# Mutations in a nanobody designed against a peptidase

Target peptidase: MKRYQVTELFQLAKKVYPMLNNCNITIKETNEFSCIVEGNNTYTVTYTNDLGLKHDYYFNNICSYLQDKFKFKDGVKMVKEFELIFSFLHEVGHIINMNKVVNESVYYSNFKNAVYTSQKQAFKTYREIPTESLADASAIEIMSKCNAEIYSMFNNMSI

Starting nanobody (VHH): QVQLVESGGGLVQPGGSLRLSCAASGFLSGIDDLAWFRQAPGKEREGVSWLNRSSGSPTYVDSVKDRFTISRHNANNTVYLQMNMLKPEDTAIYYCAAVQFRGPNRYTGVLIYWGQGTQVTVSS

In silico complex, binder last:
């Protein structure tokens, strides 16, 4: 994703979730996707274009998960770019849902046990943690409501 | 960032014993657990036993409980797996691992550093 595309994605997020206009958000390109709480209503969201060139079971599951949740016209052609978009909007989703979950300790216990069971179970139980699930839902809602704008953005990308 | 060096694998008869060693070094400040995993042919890699770095609390899967003992050297991050009463079903590649639950891998919420693995074969 180019910087102007990330800026446009953030404008789309603000359109769907106007509460984001009340936050001080800095967006930076780094080596990872993250959401950092800097202070009162102040956040840094980071993104990367380096997904790692390694394909693994987790990567294939996130693509399959997104295709199931997001009904995109040409979803197969856009799987890699779609993952970058989802990953950025997921981090914005943490800001949208910042104070909605009080206690998720049971979910973290289940996740920790699943890590020692299998990658499949680790993936499943992590996505089921309420803060993760809410961030996913917000990202999917933005992508679903702004489907035409997102598709237009990718038609302008060099493949 | 984290380096793991394993030793102690080999061929042993049923009912025999082996002791695996793992020296963990590098930047360990974010590591929650030091662990042993194993991978049998045609199976996914699975946890065997792990040791919480903060509490020193050991955990075992049921299939190795009372036969395997995880321990550590007090002065460093060397972890041992004492394997007693070995069975043919214990045959696998055994991996030392350093596990960080709040690591940078946002998709699973966990980052695992792996050793090279050591073969354990239990056969008559």
């Amino acid at each position: 994703m180019k910087r102007y595309q990330v800026t446009e994605l953030f404008q789309l997020a603000k359109k769907v979730y106007p509460m984001l206009n009340n936050c001080n958000i800095t967006i930076k390109e780094t080596n990872e996707f993250s959401c950092i709480v800097e202070g009162n209503n102040t956040y840094t969201v980071t993104y990367t274009n380096d997904l790692g060139l390694k394909h693994d079971y987790y990567f294939n599951n996130i693509c399959s998960y997104l295709q199931d949740k997001f009904k995109f016209k040409d979803g197969v052609k856009m799987v890699k770019e779609f993952e970058l978009i989802f990953s950025f909007l997921h981090e914005v989703g943490h800001i949208i849902n910042m104070n909605k979950v009080v206690n998720e300790s049971v979910y973290y216990s289940n996740f920790k046990n699943a890590v020692y069971t299998s990658q499949k179970q680790a993936f499943k139980t992590y996505r089921e943690i309420p803060t993760e699930s809410l961030a996913d839902a917000s990202a999917i809602e933005i992508m679903s409501k702004c489907n035409a704008e997102i598709y237009s953005m990718f038609n302008n990308m060099s493949i | 960032q984290v380096q793991l060096v394993e030793s102690g694998g080999g061929l042993v008869q049923p009912g025999g014993s082996l002791r695996l060693s793992c020296a963990a070094s590098g930047f360990l400040s974010g590591i929650d657990d030091l662990a042993w995993f194993r991978q049998a042919p045609g199976k996914e890699r699975e946890g065997v036993s792990w040791l919480n770095r903060s509490s020193g609390s050991p955990t075992y899967v049921d299939s190795v409980k009372d036969r395997f003992t995880i321990s550590r050297h007090n002065a460093n991050n060397t972890v041992y797996l004492q394997m007693n009463m070995l069975k043919p079903e214990d045959t696998a590649i055994y991996y030392c691992a350093a596990v960080q639950f709040r690591g940078p891998n946002r998709y699973t919420g966990v980052l695992i550093y792996w050793g090279q693995g050591t073969q354990v074969t239990v056969s008559s």

The starting site centered on a helical stretch of the target. Its Tyr116 was surrounded by binder Asp33, Phe37, Gly47, Trp50 and Val99, while the binder's CDR3 loop covered target Phe111, Lys112 and Val115 and reached Tyr58, Ile62 and Arg127. Nanobody numbering is sequential along the chain.

All structures and changes in binding were computed, and none was checked by measurement. Each variant was built on and compared with the reference, the best design up to that point.

## R106K and Y107H

In CDR3, Arg106 only grazed the target, while Tyr107 packed on target Ile62 and made a backbone hydrogen bond to Arg127. With R106K and Y107H, the binder was predicted to be on par with the reference, which stayed in place.

Lys106 formed a salt bridge with target Glu32, and His107 packed on target Phe33 and Tyr58. The added contacts brought no evident gain, perhaps because burying polar groups costs about as much as their new bonds return.

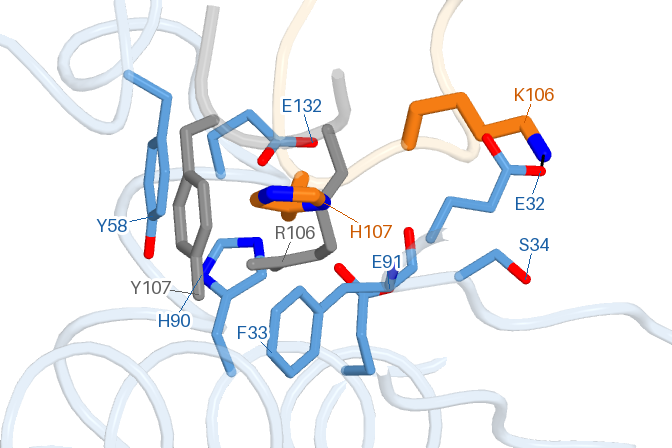
R106K and Y107H near target Glu32, Phe33 and Tyr58, with old side chains gray, new ones orange and target residues blue. Dashes in these pictures mark polar contacts in a single prediction; the description keeps to bonds found in a majority of the models.

## W50A, Y107P and T108Y

Trp50 in CDR2 packed on target Tyr116, and Tyr107 and Thr108 in CDR3 lay against target Ile62 and Tyr58, respectively. The variant carrying W50A, Y107P and T108Y was predicted to bind more strongly and became the reference.

Ala50 still touched Tyr116, and Pro107 had no stable contact. The binder's new Tyr108 hydrogen-bonded to target Glu104 and packed on target Tyr108, Tyr126 and Ile129. The larger ring plausibly buried more surface and proline may have stiffened the loop, but no mutation could be credited alone.

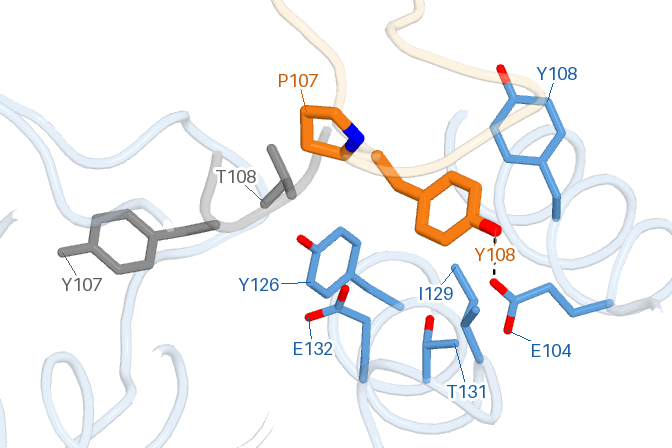
T108Y and Y107P with target Glu104, Tyr108, Tyr126 and Ile129.

## F101I and Y108H

Binder Phe101 packed on target Lys112, Val115 and Tyr116, and binder Tyr108 held the patch around target Tyr126. The F101I and Y108H variant was expected to bind far less tightly than the reference and was dropped.

Ile101 kept only Val115, and His108 moved to target Asp56, Phe59 and Ile62. Both smaller side chains had given up contacts, so either may have contributed.

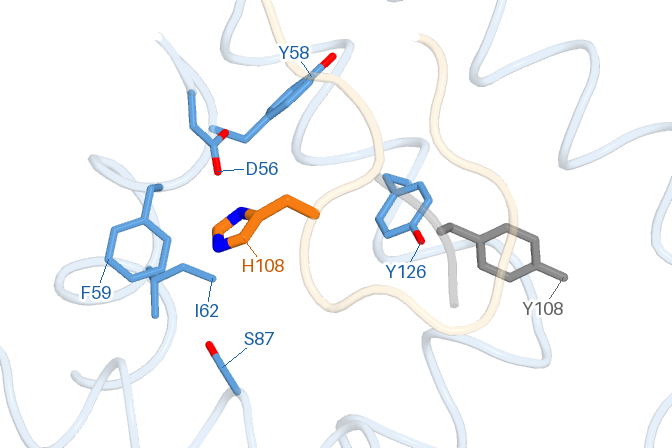
Y108H with target Asp56, Phe59, Ile62 and Tyr126.

## A35I

Ala35 in CDR1 lay just within reach of target Tyr116. Applied to the reference, A35I strongly disfavored binding in the prediction and was not kept.

Ile35 did pack on Tyr116, but the nanobody shifted, and that tyrosine lost its contact with binder Phe37 and its backbone hydrogen bond with Gly47. The larger side chain probably took up space that Tyr116 needed.

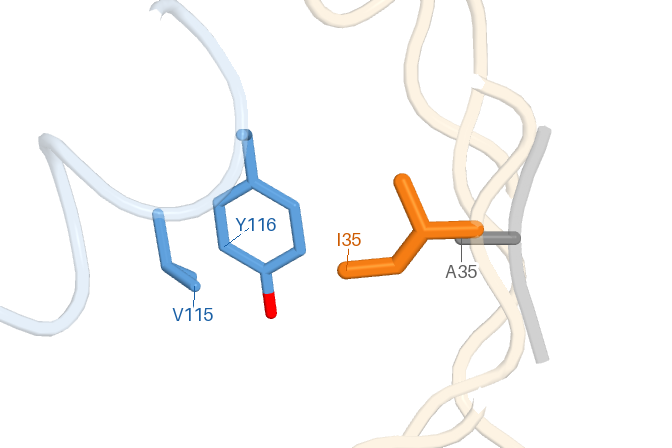
A35I beside target Val115 and Tyr116.

## V99H

Val99 in CDR3 also packed on target Tyr116. The computed outcome of V99H was a greatly destabilized complex, so valine stayed.

His99 hydrogen-bonded to Tyr116, but the pose changed. Binder Glu44 lost target Ser118 and Lys120, and binder Phe101 lost Val115. This position appeared to suit a compact, nonpolar side chain.

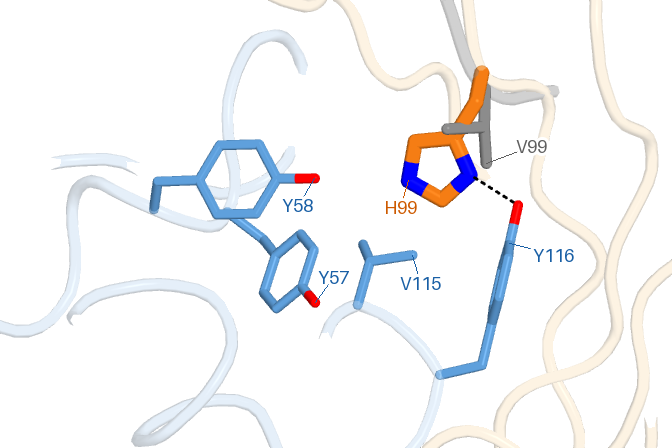
V99H with target Val115 and Tyr116.

## A50Y, G103V and V110W

Binder Ala50 touched target Tyr116, Gly103 brushed target Tyr108, and Val110 packed on target Tyr58, Phe111 and Val115. A50Y, G103V and V110W together gave a likely poorer binder and were discarded.

All three larger residues found packing: Tyr50 on Tyr116, Val103 on target Tyr108, Phe111 and Tyr126, and Trp110 on Phe111, Val115, Ala122 and Phe123. However, the nanobody moved and its Glu44 again left Ser118 and Lys120. The combined bulk may have kept it from seating well.

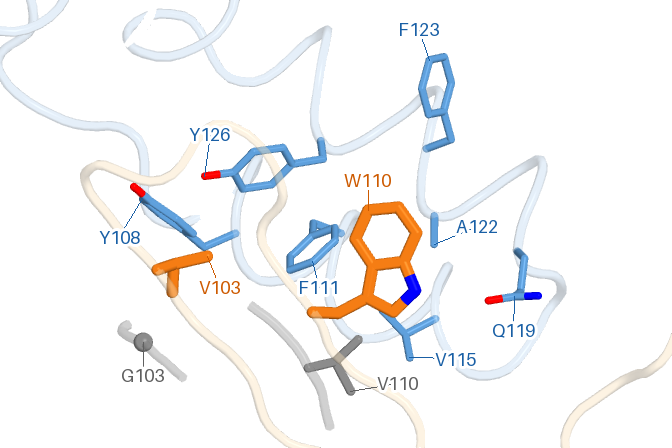
V110W and G103V with target Phe111, Val115, Phe123 and Tyr126.

## D33M, P104R and Y108F

Asp33 in CDR1 hydrogen-bonded to target Tyr116, Pro104 packed on target Tyr108, and binder Tyr108 hydrogen-bonded to target Glu104. Predicted binding of the D33M, P104R and Y108F variant was much weaker, and the reference was retained.

The variant could not be placed reliably on the target. Losing two hydrogen-bonding groups and a loop-restraining proline could account for this, though no contacts were available to show it.

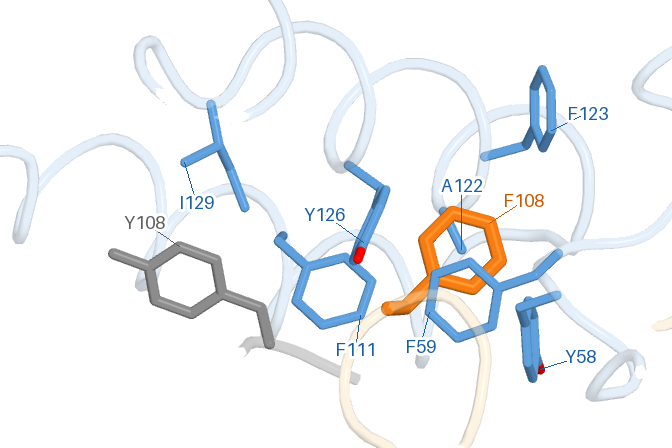
Y108F overlaid on the earlier pose, near target Phe111, Phe123 and Tyr126.

## F101V

Binder Phe101 spanned target Lys112, Val115 and Tyr116. The F101V variant was expected to bind the target far less tightly and was set aside.

No dependable pose emerged. As a single mutation, it showed that position 101 mattered in its own right. Valine, like isoleucine, probably lacked the reach and flat face needed to cover this helix.

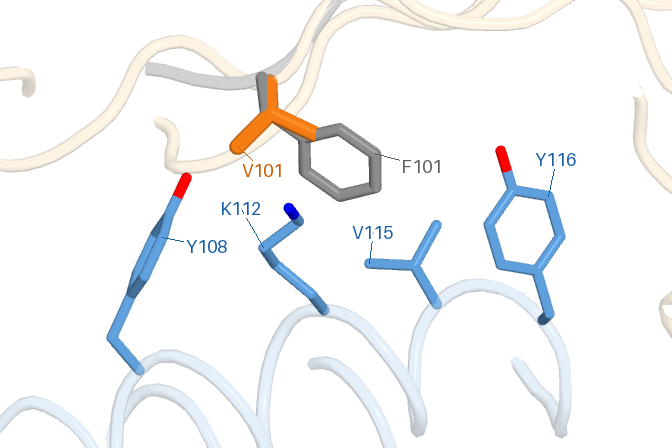
F101V overlaid on the earlier pose, with target Lys112, Val115 and Tyr116.

## R53N and N105Y

Neither Arg53 in CDR2 nor Asn105 in CDR3 made a lasting contact with the target. Applied to the reference, R53N and N105Y favored binding in the model, and this variant became the new reference.

Asn53 stayed clear of the target. In a shifted pose, Tyr105 packed on target Cys35, His94, Met98 and Thr131, with backbone hydrogen bonds to Cys35, a strand residue, and Glu132. Binder Arg106 now formed a salt bridge with target Glu32. The tyrosine plausibly gave CDR3 another anchor, although it was not tested apart from R53N.

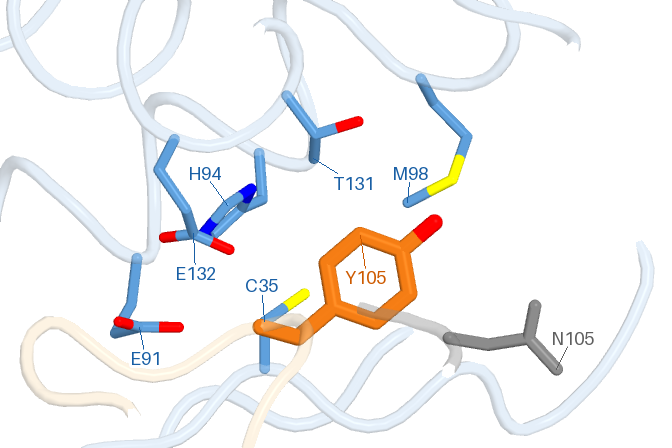
N105Y with target Cys35, His94, Met98 and Glu132.

## D33N

Binder Asp33 packed against target Tyr116 and hydrogen-bonded to it. D33N was predicted to destabilize the complex and was not adopted.

Asn33 kept both interactions, yet the pose shifted and binder Tyr105 lost target Cys35. A carboxylate may accept the tyrosine's hydrogen bond better than an amide does, but the local contacts did not explain the distant change.

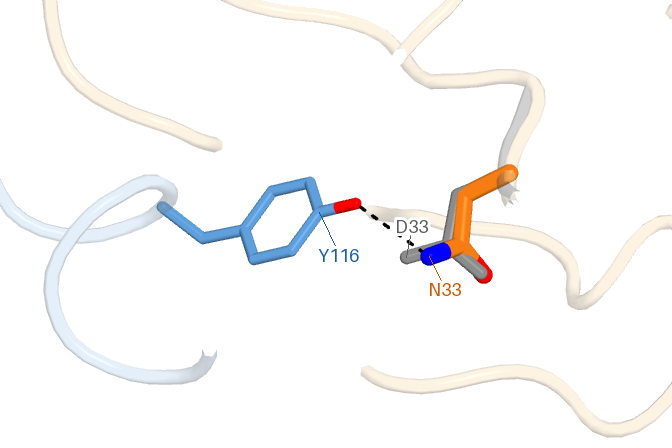
D33N beside target Tyr116.

## L111K

Leu111 in CDR3 had no persistent contact with the target. L111K gave a likely better binder, which took over as the reference.

Lys111 only skimmed target Gly52 and Asp56. Meanwhile, binder Tyr108 gained packing on target Phe111 and Ala122 and a hydrogen bond to the backbone of Phe123. Long-range attraction to Asp56 or better seating of the loop may have helped, but no salt bridge was seen.

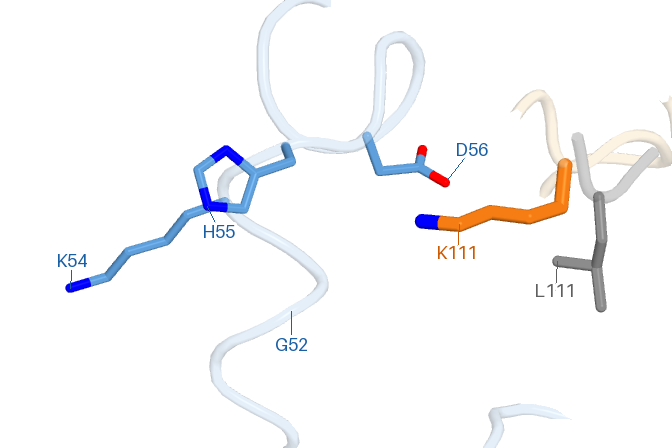
L111K near target Gly52 and Asp56.

## Y105W

Binder Tyr105 packed on target Cys35, His94 and Met98, with backbone hydrogen bonds to Cys35 and Glu132. The Y105W variant was computed to bind less strongly, so tyrosine remained.

Trp105 preserved all these contacts and added target Val37. The contacts therefore offered no explanation, though the larger ring may have been a strained fit.

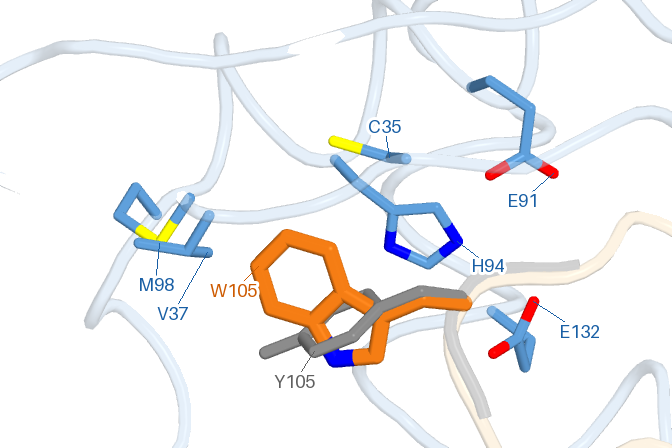
Y105W with target Cys35, Val37, His94 and Met98.

## R106Y and G109T

Binder Arg106 formed a salt bridge with target Glu32 and packed on Ser34, while Gly109 lightly touched target Phe111 and Tyr126. The R106Y and G109T variant was expected to bind much less tightly and was not carried forward.

The pose shifted, and Tyr106 settled on His94, Met98 and Thr131, the patch that binder Tyr105 had used. Tyr105 lost Cys35, and Thr109 made only glancing contacts. Loss of either the charge or glycine's flexibility could have rearranged the loop.

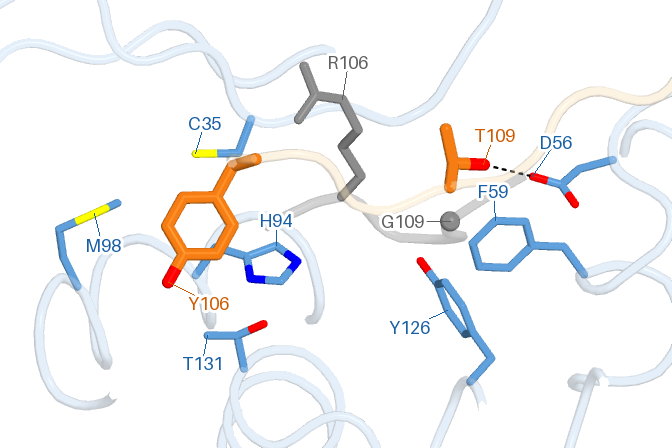
R106Y and G109T with target Cys35, His94, Met98 and Tyr126.

## F101G, G103A and R106I

Binder Phe101 packed on target Lys112 and Val115, Gly103 grazed Tyr126, and Arg106 paired with Glu32. Applied together, F101G, G103A and R106I were predicted to disfavor binding heavily, leaving the reference unchanged.

Gly101 scarcely reached the target, and Ala103 and Ile106 made no stable contact. As the nanobody shifted, its Asp33 lost packing on target Tyr116. Removing both an aromatic anchor and a salt bridge was the likely cause.

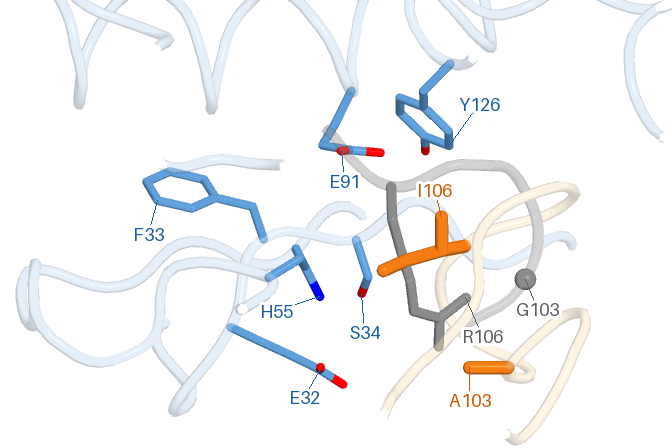
R106I and G103A with target Glu32, Ser34 and Tyr126.

## A35K, V99T and G109Q

Binder Ala35 and Val99 bordered target Tyr116, and Gly109 lay close to target Phe111 and Tyr126. The modelled outcome of A35K, V99T and G109Q was a severely destabilized complex, and the mutations were dropped.

There was no trustworthy pose to inspect. A long, charged side chain and a polar one beside Tyr116 probably suited its pocket poorly, and the loss of Gly109 may have added to this.

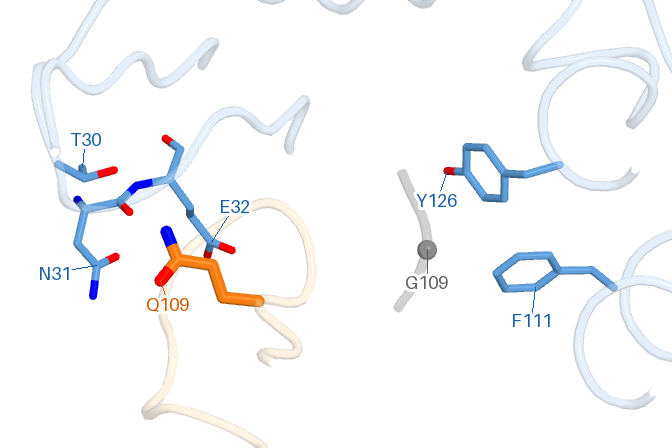
G109Q overlaid on the earlier pose, with target Glu32, Phe111 and Tyr126.

## Overall design and what the target wants

The best design carried W50A, R53N, N105Y, Y107P, T108Y and L111K. It had a confidently modelled interface and was predicted to bind far better than the starting nanobody.

Final sequence: QVQLVESGGGLVQPGGSLRLSCAASGFLSGIDDLAWFRQAPGKEREGVSALNNSSGSPTYVDSVKDRFTISRHNANNTVYLQMNMLKPEDTAIYYCAAVQFRGPYRPYGVKIYWGQGTQVTVSS

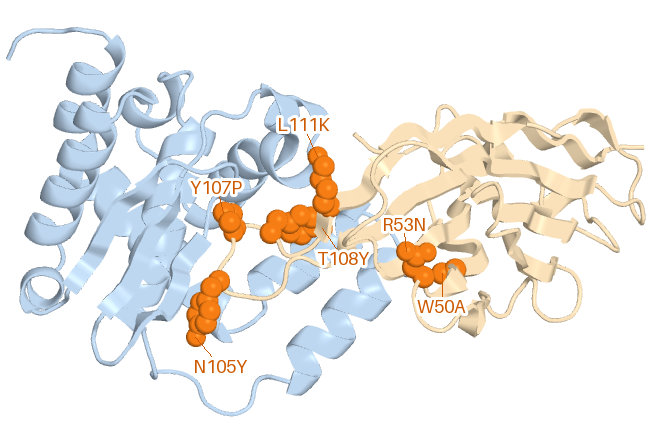
The final complex, with the target pale blue, the binder pale orange and the side chains that differ from the start as orange spheres.

The predictions favored a snug pocket for target Tyr116, with acidic Asp33, small Ala35 and nonpolar Val99 on the binder side. Phe37, Ala50 and the Gly47 backbone completed it, and binder Glu44 held target Ser118 and Lys120 nearby.

In CDR3, they favored three aromatic anchors: Phe101 on target Lys112 and Val115, Tyr105 on Cys35, His94 and Met98, and Tyr108 among Tyr58, Phe111, Phe123 and Tyr126. Binder Arg102 and Arg106 paired with target Glu32, Pro107 ended up against target Phe33, Tyr58 and His90, and lysine was preferred to leucine at binder position 111.

The predictions argued against crowding Tyr116, neutralizing Asp33, shrinking Phe101 and enlarging Tyr105. Replacing Gly103 or Gly109, or removing the charge at 106, also fared poorly, though only in combination with other mutations. Extra contacts at a mutated residue were a poor guide, particularly when the nanobody shifted and gave up existing ones.